Substitutions in a minibinder directed at a METTL21A-like methyltransferase

The target was the protein N-lysine methyltransferase METTL21A-like from Branchiostoma.

Target sequence: MNLGTTETSYSGDDSTSNGGYPPSPWTKEQIYDLMAKRSRVLRYSYAGREIHIKEANIGIQEEVGTKVWHAGEAFCEFIQRRGRQLEDKTVIEVGAGTGLVGIVASLMGADVTLTDLKGILPNMEENVQINTKGCKHRPKVRELAWGRDLHQYTKGHYDYVIGTDVVYEEHMFRSLVVTLKHLCDVKTRVLLCHHVRWPDKDLKFMELFSADFTIVNQLRLPKQDLTVYLFEAKLKESH

Starting minibinder sequence: SVEEDKKEIQELKYEIFEAIVAISQAKNGKGVSFQDVSKELKGMTKEELKAKLAELLEELEKAKEEREKREKEEQ

Predicted complex (target, then binder):
């Protein structure tokens, strides 16, 4: 009945009684459907520009249960204060998500390639297009699945490799390190911005990463009461 | 609890690593291997980690003073 449809659904059914969320236990598909309905637009002010970011919930990717944007926001505040450091530098971002970080880097004058999985790219491209008109270097949006088809990317082509909130799935840690190692030569700088919150998991990644990379700087970035670190690293030189 | 101890130990390890990186920055800027530091810290109790951090913070202050001294001598 149209009038009574707090119950639409026929039902004292669990899903309708719970304010738009199904009751527990939730299947992965049910979580996916709920997330897909949560598209919104966020507004930021970085680099002297108002930036509008659409968070389209485009499906259940490995990052559905993880919010990774805290480190991205902290990184944007950090780089907007560094003036011209990124100007005319070539940058690739791994796991760019909505594109916020790569967009801000582009507004700061970097020549940015933003990357993620194929399913993420349409929303990312929309955000890039609406926020980077008039940028000195036209940002590029491309697919990069960690550990796969890396020959499409030339080792050492980029001055910087950036990842924010990319450390969250333990089964992806080795693929991420392989990807970072492929992208870098000895001159390349890796900037990893990471919200530290998982005791053993976070340390496992840093140990794996540090087998191939030397940490040359570590900064705590301001973000309320969260622990957010920016790591600057270089590929280790061969003996 | 066990979980609180793990969290505190992780935080101490990150603070120790932060201090070692800062010492490297103050001296030569060559960088630090998190893997090597982690091996050095392996098996340390929470109290040993706290003592290590205290030692490193003193070393960091000394390294900063030596850097300032060198910079003034260049003038």
């Amino acid at each position: 009945m149209n009038l009574g449809t707090t119950e639409t659904s026929y039902s004292g059914d669990d899903s309708t009684s719970n304010g738009g969320y199904p009751p527990s236990p939730w299947t992965k598909e049910q979580i996916y459907d709920l997330m897909a309905k949560r598209s919104r637009v966020l507004r930021y002010s970085y680099a002297g520009r108002e930036i509008h970011i659409k968070e389209a919930n485009i499906g259940i990717q490995e990052e559905v249960g993880t919010k990774v944007w805290h480190a991205g926001e902290a990184f944007c505040e950090f780089i907007q204060r560094r003036g011209r450091q990124l100007e005319d530098k070539t940058v690739i971002e791994v796991g760019a998500g909505t594109g916020l970080v790569g967009i801000v880097a582009s507004l700061m004058g970097a020549d940015v390639t933003l990357t993620d999985l194929k399913g993420i790219l349409p929303n990312m491209e929309e955000n890039v297009q609406i926020n980077t008109k008039g940028c000195k270097h036209r940002p590029k949006v491309r697919e990069l699945a960690w550990g796969r088809d890396l020959h499409q990317y030339t080792k050492g082509h980029y001055d910087y490799v950036i990842g924010t909130d990319v450390v969250y799935e333990e089964h992806m840690f080795r693929s991420l390190v392989v990807t970072l190692k492929h992208l870098c030569d000895v001159k390349t700088r890796v900037l990893l911005c990471h919200h530290v919150r998982w005791p053993d998991k976070d340390l496992k990644f840093m140990e794996l990463f540090s087998a191939d990379f030397t940490i040359v700087n570590q900064l705590r970035l301001p973000k309320q009461d969260l622990t957010v670190y920016l790591f600057e690293a270089k590929l280790k030189e061969s003996h | 609890s066990v979980e609180e101890d793990k969290k505190e130990i992780q935080e101490l390890k990150y603070e120790i690593f932060e201090a070692i990186v800062a010492i490297s920055q103050a001296k030569n800027g060559k960088g630090v291997s998190f893997q090597d530091v982690s091996k050095e810290l392996k098996g340390m109790t929470k109290e040993e980690l706290k003592a290590k951090l205290a030692e490193l913070l003193e070393e960091l202050e000394k390294a900063k003073e030596e850097r300032e001294k060198r910079e003034k001598e260049e003038q």

All structures and outcomes described here were computed predictions, and none was measured in the laboratory.

1. The first variant introduced Glu18Asp + Lys30Asp + Ser38Met into the binder. Glu18 had rested against target Gln218 and hydrogen-bonded to Tyr229, Lys30 had grazed target Thr214 and Val216, and Ser38 had hydrogen-bonded to target Glu207. The variant underperformed the starting design in silico. Asp30 gained a salt bridge to target Lys234, but both hydrogen bonds disappeared, a loss that may have outweighed the new charge pair.

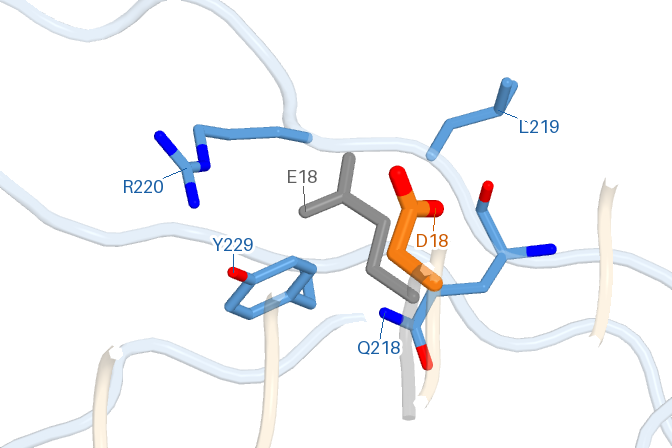
Glu18Asp beside target Gln218, Arg220 and Tyr229, with the old side chain in gray, the new one in orange and target residues in blue. Throughout, dashed lines are the polar contacts of just the one model drawn; the description keeps to bonds found in a majority of the models.

2. Glu15Asp shortened a side chain on the binder's first helix that lightly touched target Arg220 and Tyr229. The calculation strongly disfavored it. No reliable binding arrangement emerged, and the faint original contacts did not explain so large an effect.

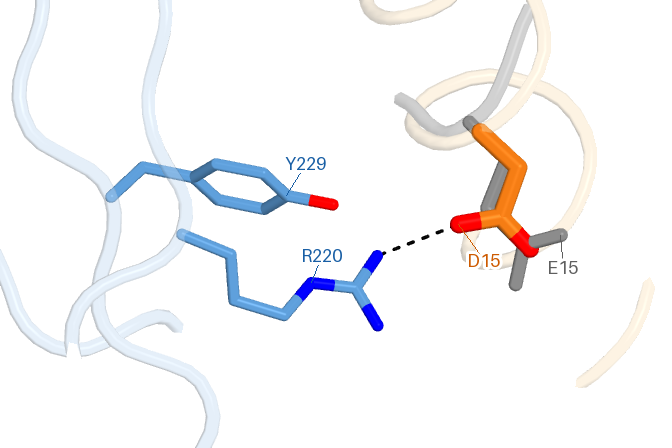
Glu15Asp with target Arg220 and Tyr229.

3. Gln10Asp + Val21Ile + Ala54Val altered the first and third helices. Binder Gln10 had lain against target Pro199 and Leu203, and Val21 against target Asn217 and Gln218, while Ala54 had no steady partner. This combination fell far below the starting design in silico. The binder could not be placed with confidence, and no single substitution could be blamed.

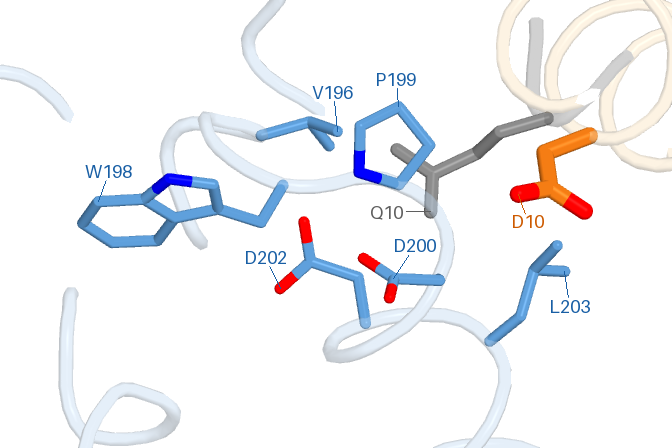
Gln10Asp near target Pro199, Asp200 and Leu203.

4. In Glu15Asp + Phe17Leu + Phe34Tyr, the shortened acid accompanied changes to two binder aromatics. Phe17 had contacted target Ile215 and Phe231, and Phe34, on the second helix, target Leu203, Met206 and Glu207. The calculation showed no clear preference, so the starting design was retained. Asp15 formed a salt bridge with target Arg220, Leu17 kept only the Ile215 contact, and Tyr34 kept all three partners. Aspartate at position 15 was therefore tolerable in some settings, and the second helix apparently accommodated a similar ring.

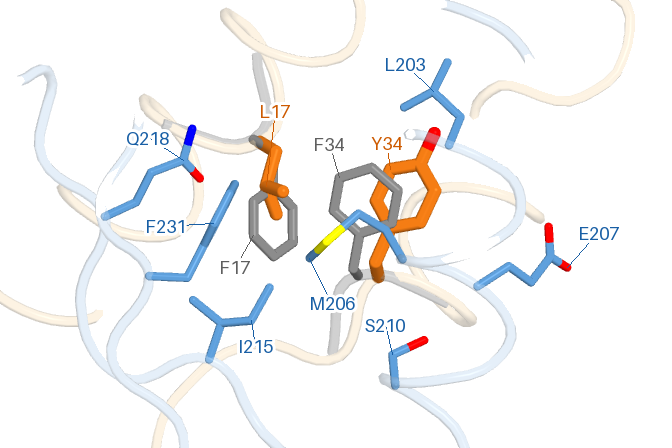
Phe34Tyr and Phe17Leu among target Leu203, Met206, Glu207, Ile215 and Phe231.

5. Glu18Thr replaced the binder glutamate that met target Gln218 and hydrogen-bonded to Tyr229. It was disfavored by the calculation. Threonine touched both residues and bonded to Gln218 through its backbone, but the Tyr229 bond was lost, as were hydrogen bonds from binder Tyr14 and Gln25. Together with variant 1, this suggested that the position benefited from the reach of glutamate.

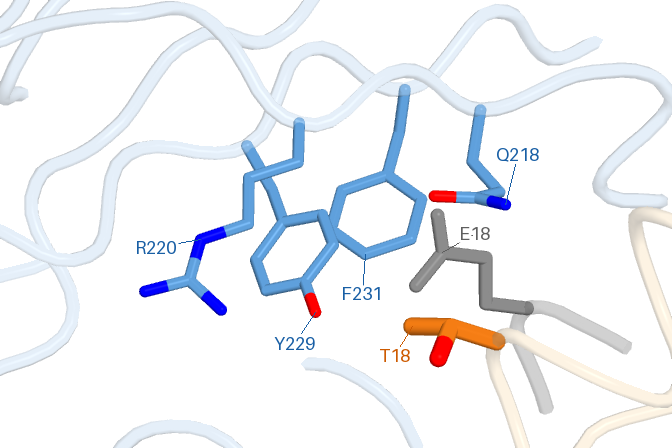
Glu18Thr with target Gln218, Arg220, Tyr229 and Phe231.

6. Gln35Leu changed a second-helix residue that lay against target Ala211 and bonded through its own backbone to target Ser210. The variant underperformed by a wide margin in silico and gave no dependable complex. A branched, purely hydrophobic side chain may have been ill suited to this partly polar stretch of target helix.

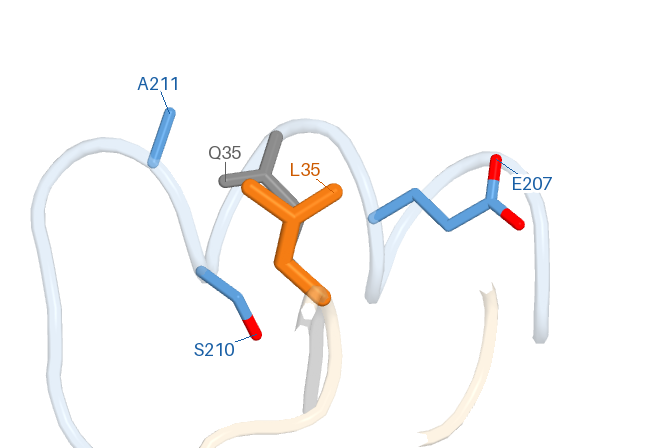
Gln35Leu beside target Glu207, Ser210 and Ala211.

7. Gln10Glu + Gly31Pro + Gln35Arg spanned two helices and the loop between them. Binder Gly31 had skimmed target Thr214, Ile215 and Val216, while the glutamines had met the target near Pro199 and Ala211, respectively. The set was heavily disfavored by the calculation. With no trustworthy model of the complex, the effects of two new charges and a stiffer loop could not be separated.

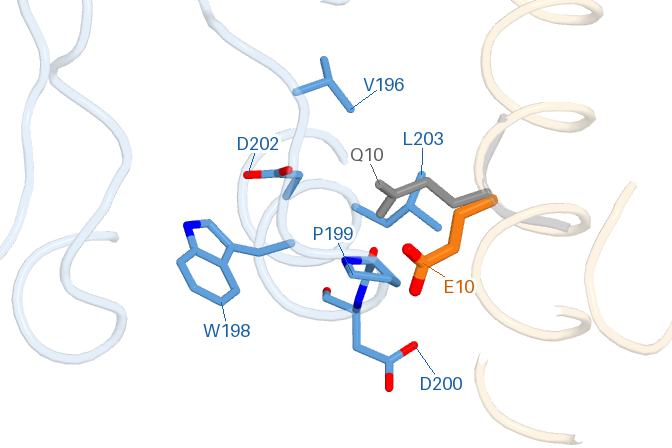
Gln10Glu overlaid on the earlier design's pose, near target Pro199, Asp200 and Leu203.

8. Gln35Trp placed a large aromatic group where the binder's glutamine had adjoined target Ser210 and Ala211. In silico it greatly underperformed the running best, still the starting design. Its placement on the target was unresolved. As with leucine, the likely inference was that this site preferred a flexible side chain with a polar end.

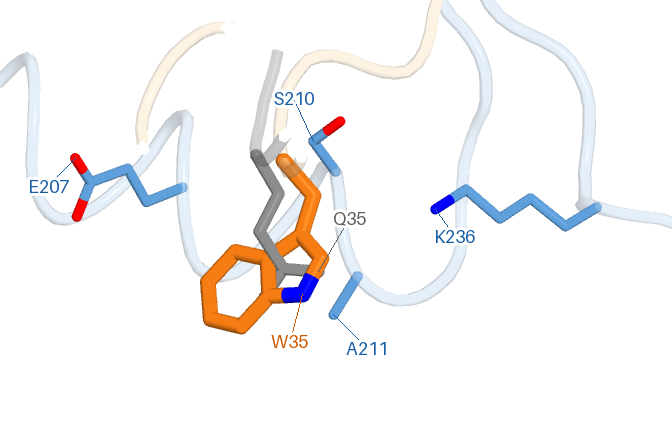
Gln35Trp overlaid on the earlier design's pose, with target Glu207, Ser210, Ala211 and Lys236.

9. Ser33Gln lengthened a binder loop residue that had only brushed target Ser210 and Lys236. The calculation disfavored it sharply and settled on no convincing arrangement. Serine's marginal contacts offered no explanation for the size of the decline.

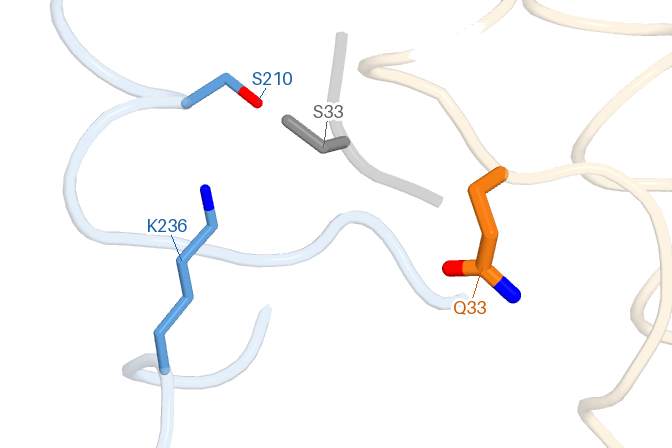
Ser33Gln superimposed on the earlier design's pose, beside target Ser210 and Lys236.

10. Gln10Asp + Ser33Glu + Gln35Arg + Glu74Gln altered the charge at four binder positions. The first three had lain near target Pro199, Lys236 and Ala211, respectively, whereas Glu74, on the third helix, had made no lasting contact. The variant substantially underperformed in silico. Its contacts could not be assigned reliably, which left the cause open.

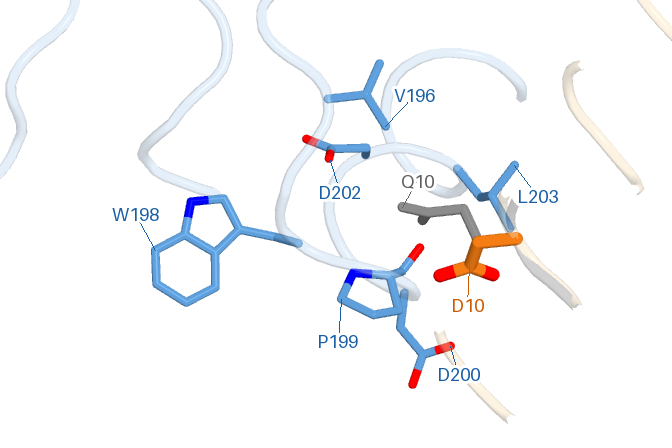
Gln10Asp superimposed on the earlier design's pose, near target Pro199, Asp200 and Leu203.

11. Lys7Met + Tyr14Leu + Ser33Met + Phe34Leu reached into the center of the interface. Binder Tyr14 had nestled among target Val196, Leu203, Met206, Tyr229 and Phe231, with Phe34 sharing the Leu203 and Met206 surface. Lys7 had touched target Pro199, and Ser33 had bordered target Lys236. The calculation disfavored the variant. The binder adopted a different pose, with Leu14 against target Val196 and Thr227, Met33 against target Ile215 and Gln218, Leu34 against target Val196, and Met7 disengaged. Removing two rings together may have loosened the original fit.

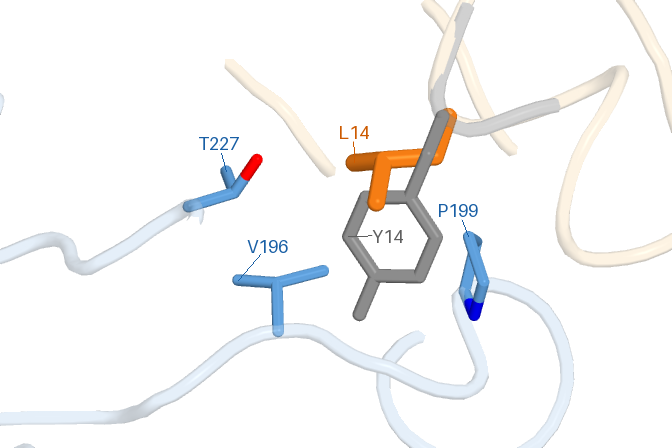
Tyr14Leu with target Val196, Pro199 and Thr227, the old binder overlaid on the new pose.

12. Ser33Glu + Gln35Arg + Lys39Arg modified the binder's loop and second helix. Ser33 and Gln35 had flanked target Ser210, and Lys39 had no regular partner. The variant performed about as well as the starting design in silico and was not carried forward. Glu33 formed a salt bridge with target Lys236, while Arg35 lay along target Glu207, Ser210 and Ala211 and preserved the backbone bond. Arg39 remained unengaged. Arginine, being long and polar, could apparently stand in for glutamine in this context.

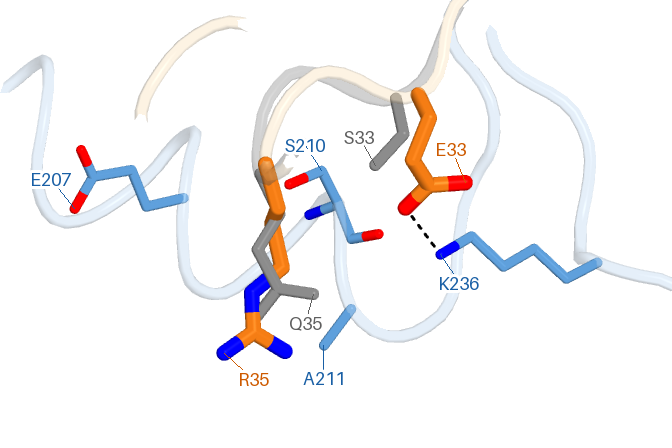
Gln35Arg and Ser33Glu with target Glu207, Ser210, Ala211 and Lys236.

13. Lys30Leu + Ser33His + Phe34Asn changed two lightly engaged binder loop residues and the ring covering target Leu203, Met206 and Glu207. It was strongly disfavored by the calculation, which yielded no credible complex. A small polar asparagine plausibly left the hydrophobic patch uncovered, although the loop substitutions could also have contributed.

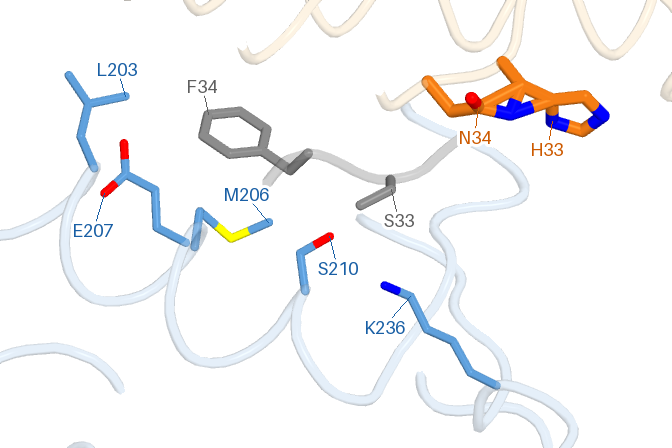
Phe34Asn and Ser33His overlaid on the earlier design's pose, with target Leu203, Met206, Glu207 and Lys236.

14. The next variant carried Gln10Phe + Phe17Leu + Val32Gln + Phe34Trp. Binder Gln10 and Phe34 had both met target Leu203, Phe17 had contacted target Ile215 and Phe231, and Val32 had shared a backbone hydrogen bond with that isoleucine. The combination underperformed in silico. Trp34 retained its neighbors and bonded to the backbone of target Leu203, and Phe10 met target Asp200. However, Leu17 made only glancing contacts and Gln32 none that persisted, so withdrawal from the target strand was a possible cause.

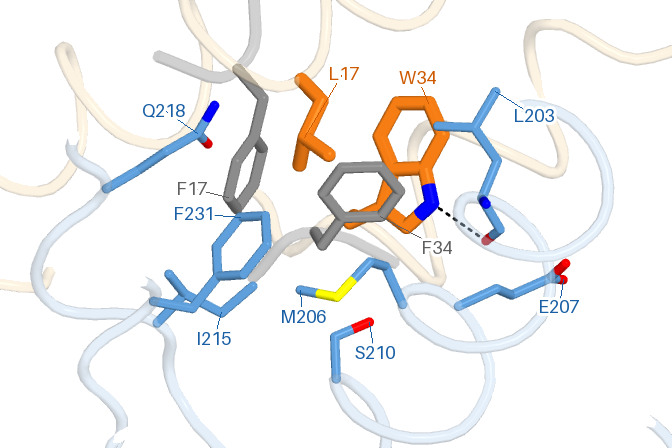
Phe34Trp and Phe17Leu among target Leu203, Met206, Glu207, Ile215 and Gln218.

15. Gln25Arg replaced a first-helix residue that had hydrogen-bonded to the backbone of target Val216. It outperformed the starting design in silico and became the running best. Arginine lay across target Val216 and Asn217 and hydrogen-bonded to the latter. Because it was the sole substitution, the gain could be assigned to it, probably because its longer chain covered more of the strand while still donating a hydrogen bond.

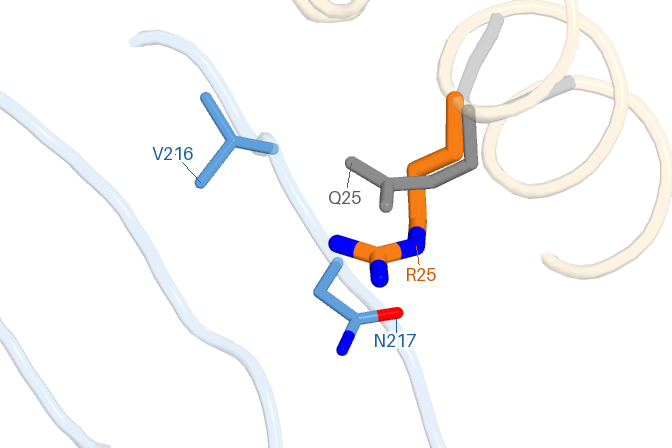
Gln25Arg beside target Val216 and Asn217.

16. Asp5Ile + Glu11Met + Tyr14Leu was added to the binder carrying Arg25. Asp5 and Glu11 had lacked stable contacts, whereas Tyr14 had touched target Val196, Leu203, Tyr229 and Phe231. The calculation favored the variant, and all three substitutions were kept. Leu14 settled against target Pro199, Asp202 and Leu203, Met11 grazed target Val196, Pro199, Thr227 and Tyr229, and Ile5 stayed unengaged. Binder Lys7 and Gln10 gained hydrogen bonds to the backbones of target Arg197 and Asp200, respectively. The first helix may thus have seated more closely around target Pro199, although no one substitution could be credited.

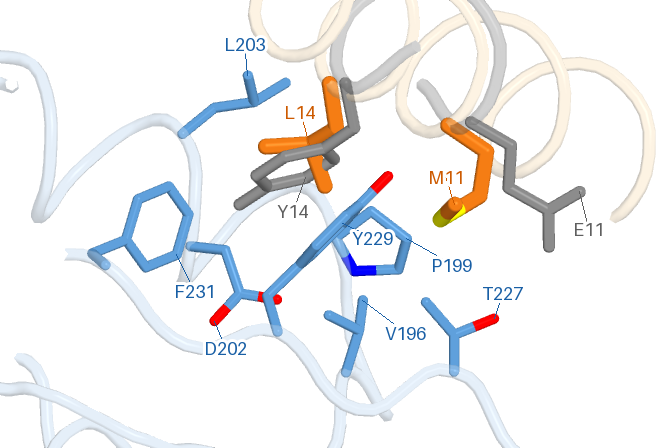
Tyr14Leu and Glu11Met with target Val196, Pro199, Asp202, Leu203 and Tyr229.

17. Met11Asn + Leu14Gln + Gly31Ala + Gln35Asn was made from that design. Binder Met11 and Leu14 had adjoined target Pro199, Gly31 had skimmed the strand around target Ile215, and Gln35 had hydrogen-bonded to target Glu207 and Ser210. The variant severely underperformed the running best in silico, and its binding mode was uncertain. Polar amides at positions 11 and 14 may have matched the largely hydrophobic surface poorly, but their effect was not isolated.

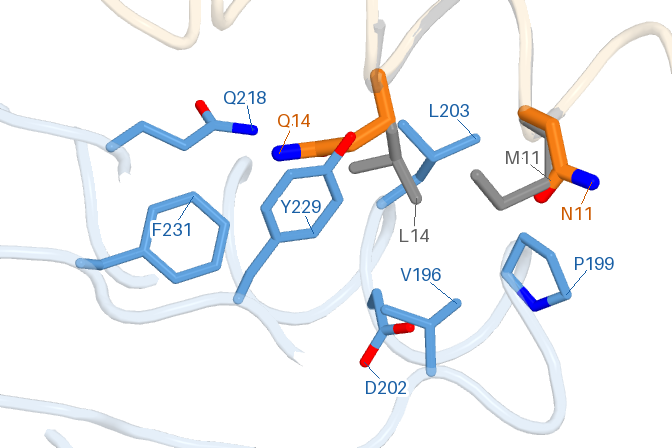
Leu14Gln and Met11Asn overlaid on the earlier design's pose, near target Val196, Pro199, Leu203 and Tyr229.

18. Ile9Lys + Gln10Asp + Gly31Pro + Ser33Glu was built on the same running best. Binder Ile9 had no steady partner, Gln10 had contacted target Pro199, Asp200 and Leu203, and Gly31 and Ser33 had lightly touched the target around Thr214 and Lys236. This variant was favored by the calculation and adopted. Pro31 rested on target Thr214, Glu33 formed a salt bridge with target Lys236, Asp10 kept the three neighbors, and Lys9 remained free. The loop's new contacts may have offset losses that included the backbone bond between binder Val32 and target Ile215. Three of these substitutions had appeared in strongly disfavored variants, so their value seemed to depend on the surrounding sequence.

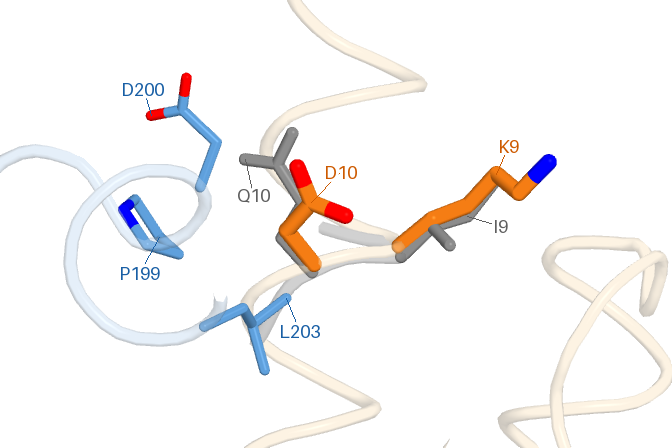
Gln10Asp and Ile9Lys with target Pro199, Asp200 and Leu203.

The best design overall was variant 18, which carried Asp5Ile + Ile9Lys + Gln10Asp + Glu11Met + Tyr14Leu + Gln25Arg + Gly31Pro + Ser33Glu. It far outperformed the starting design in silico, and its interface was predicted with confidence.

Final minibinder sequence: SVEEIKKEKDMLKLEIFEAIVAISRAKNGKPVEFQDVSKELKGMTKEELKAKLAELLEELEKAKEEREKREKEEQ

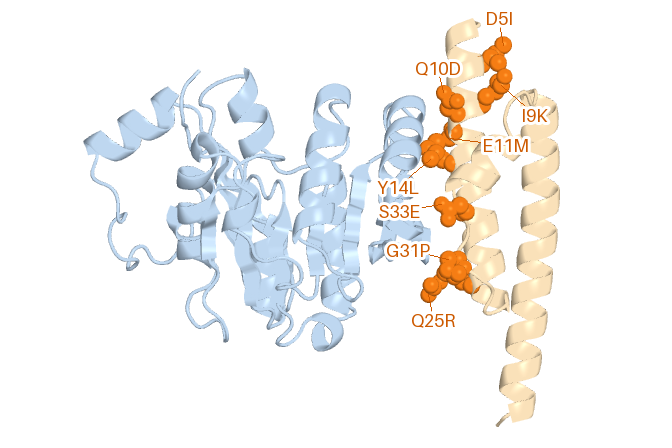
The final complex, with the target in pale blue, the binder in pale orange and side chains that differ from the start as orange spheres.

Taken together, the predictions favored a hydrophobic center, with binder Met11, Leu14, Phe17 and an aromatic ring at position 34 covering target Pro199, Leu203, Met206 and Ile215. Around it they favored long polar side chains: Glu15 and Glu18 paired with target Arg220, Glu18 also reached target Tyr229, Arg25 engaged target Val216 and Asn217, and Glu33 met target Lys236. Binder Gln35 and Ser38 supplied hydrogen bonds to target Glu207, and Pro31 fitted against target Thr214. Only Arg25 was shown to improve the prediction on its own. The calculations argued against shortening binder Glu18, placing leucine or tryptophan at position 35, and introducing Glu15Asp or Ser33Gln alone. Less directly, since other substitutions accompanied them, polar amides at positions 11, 14 and 34 were also disfavored.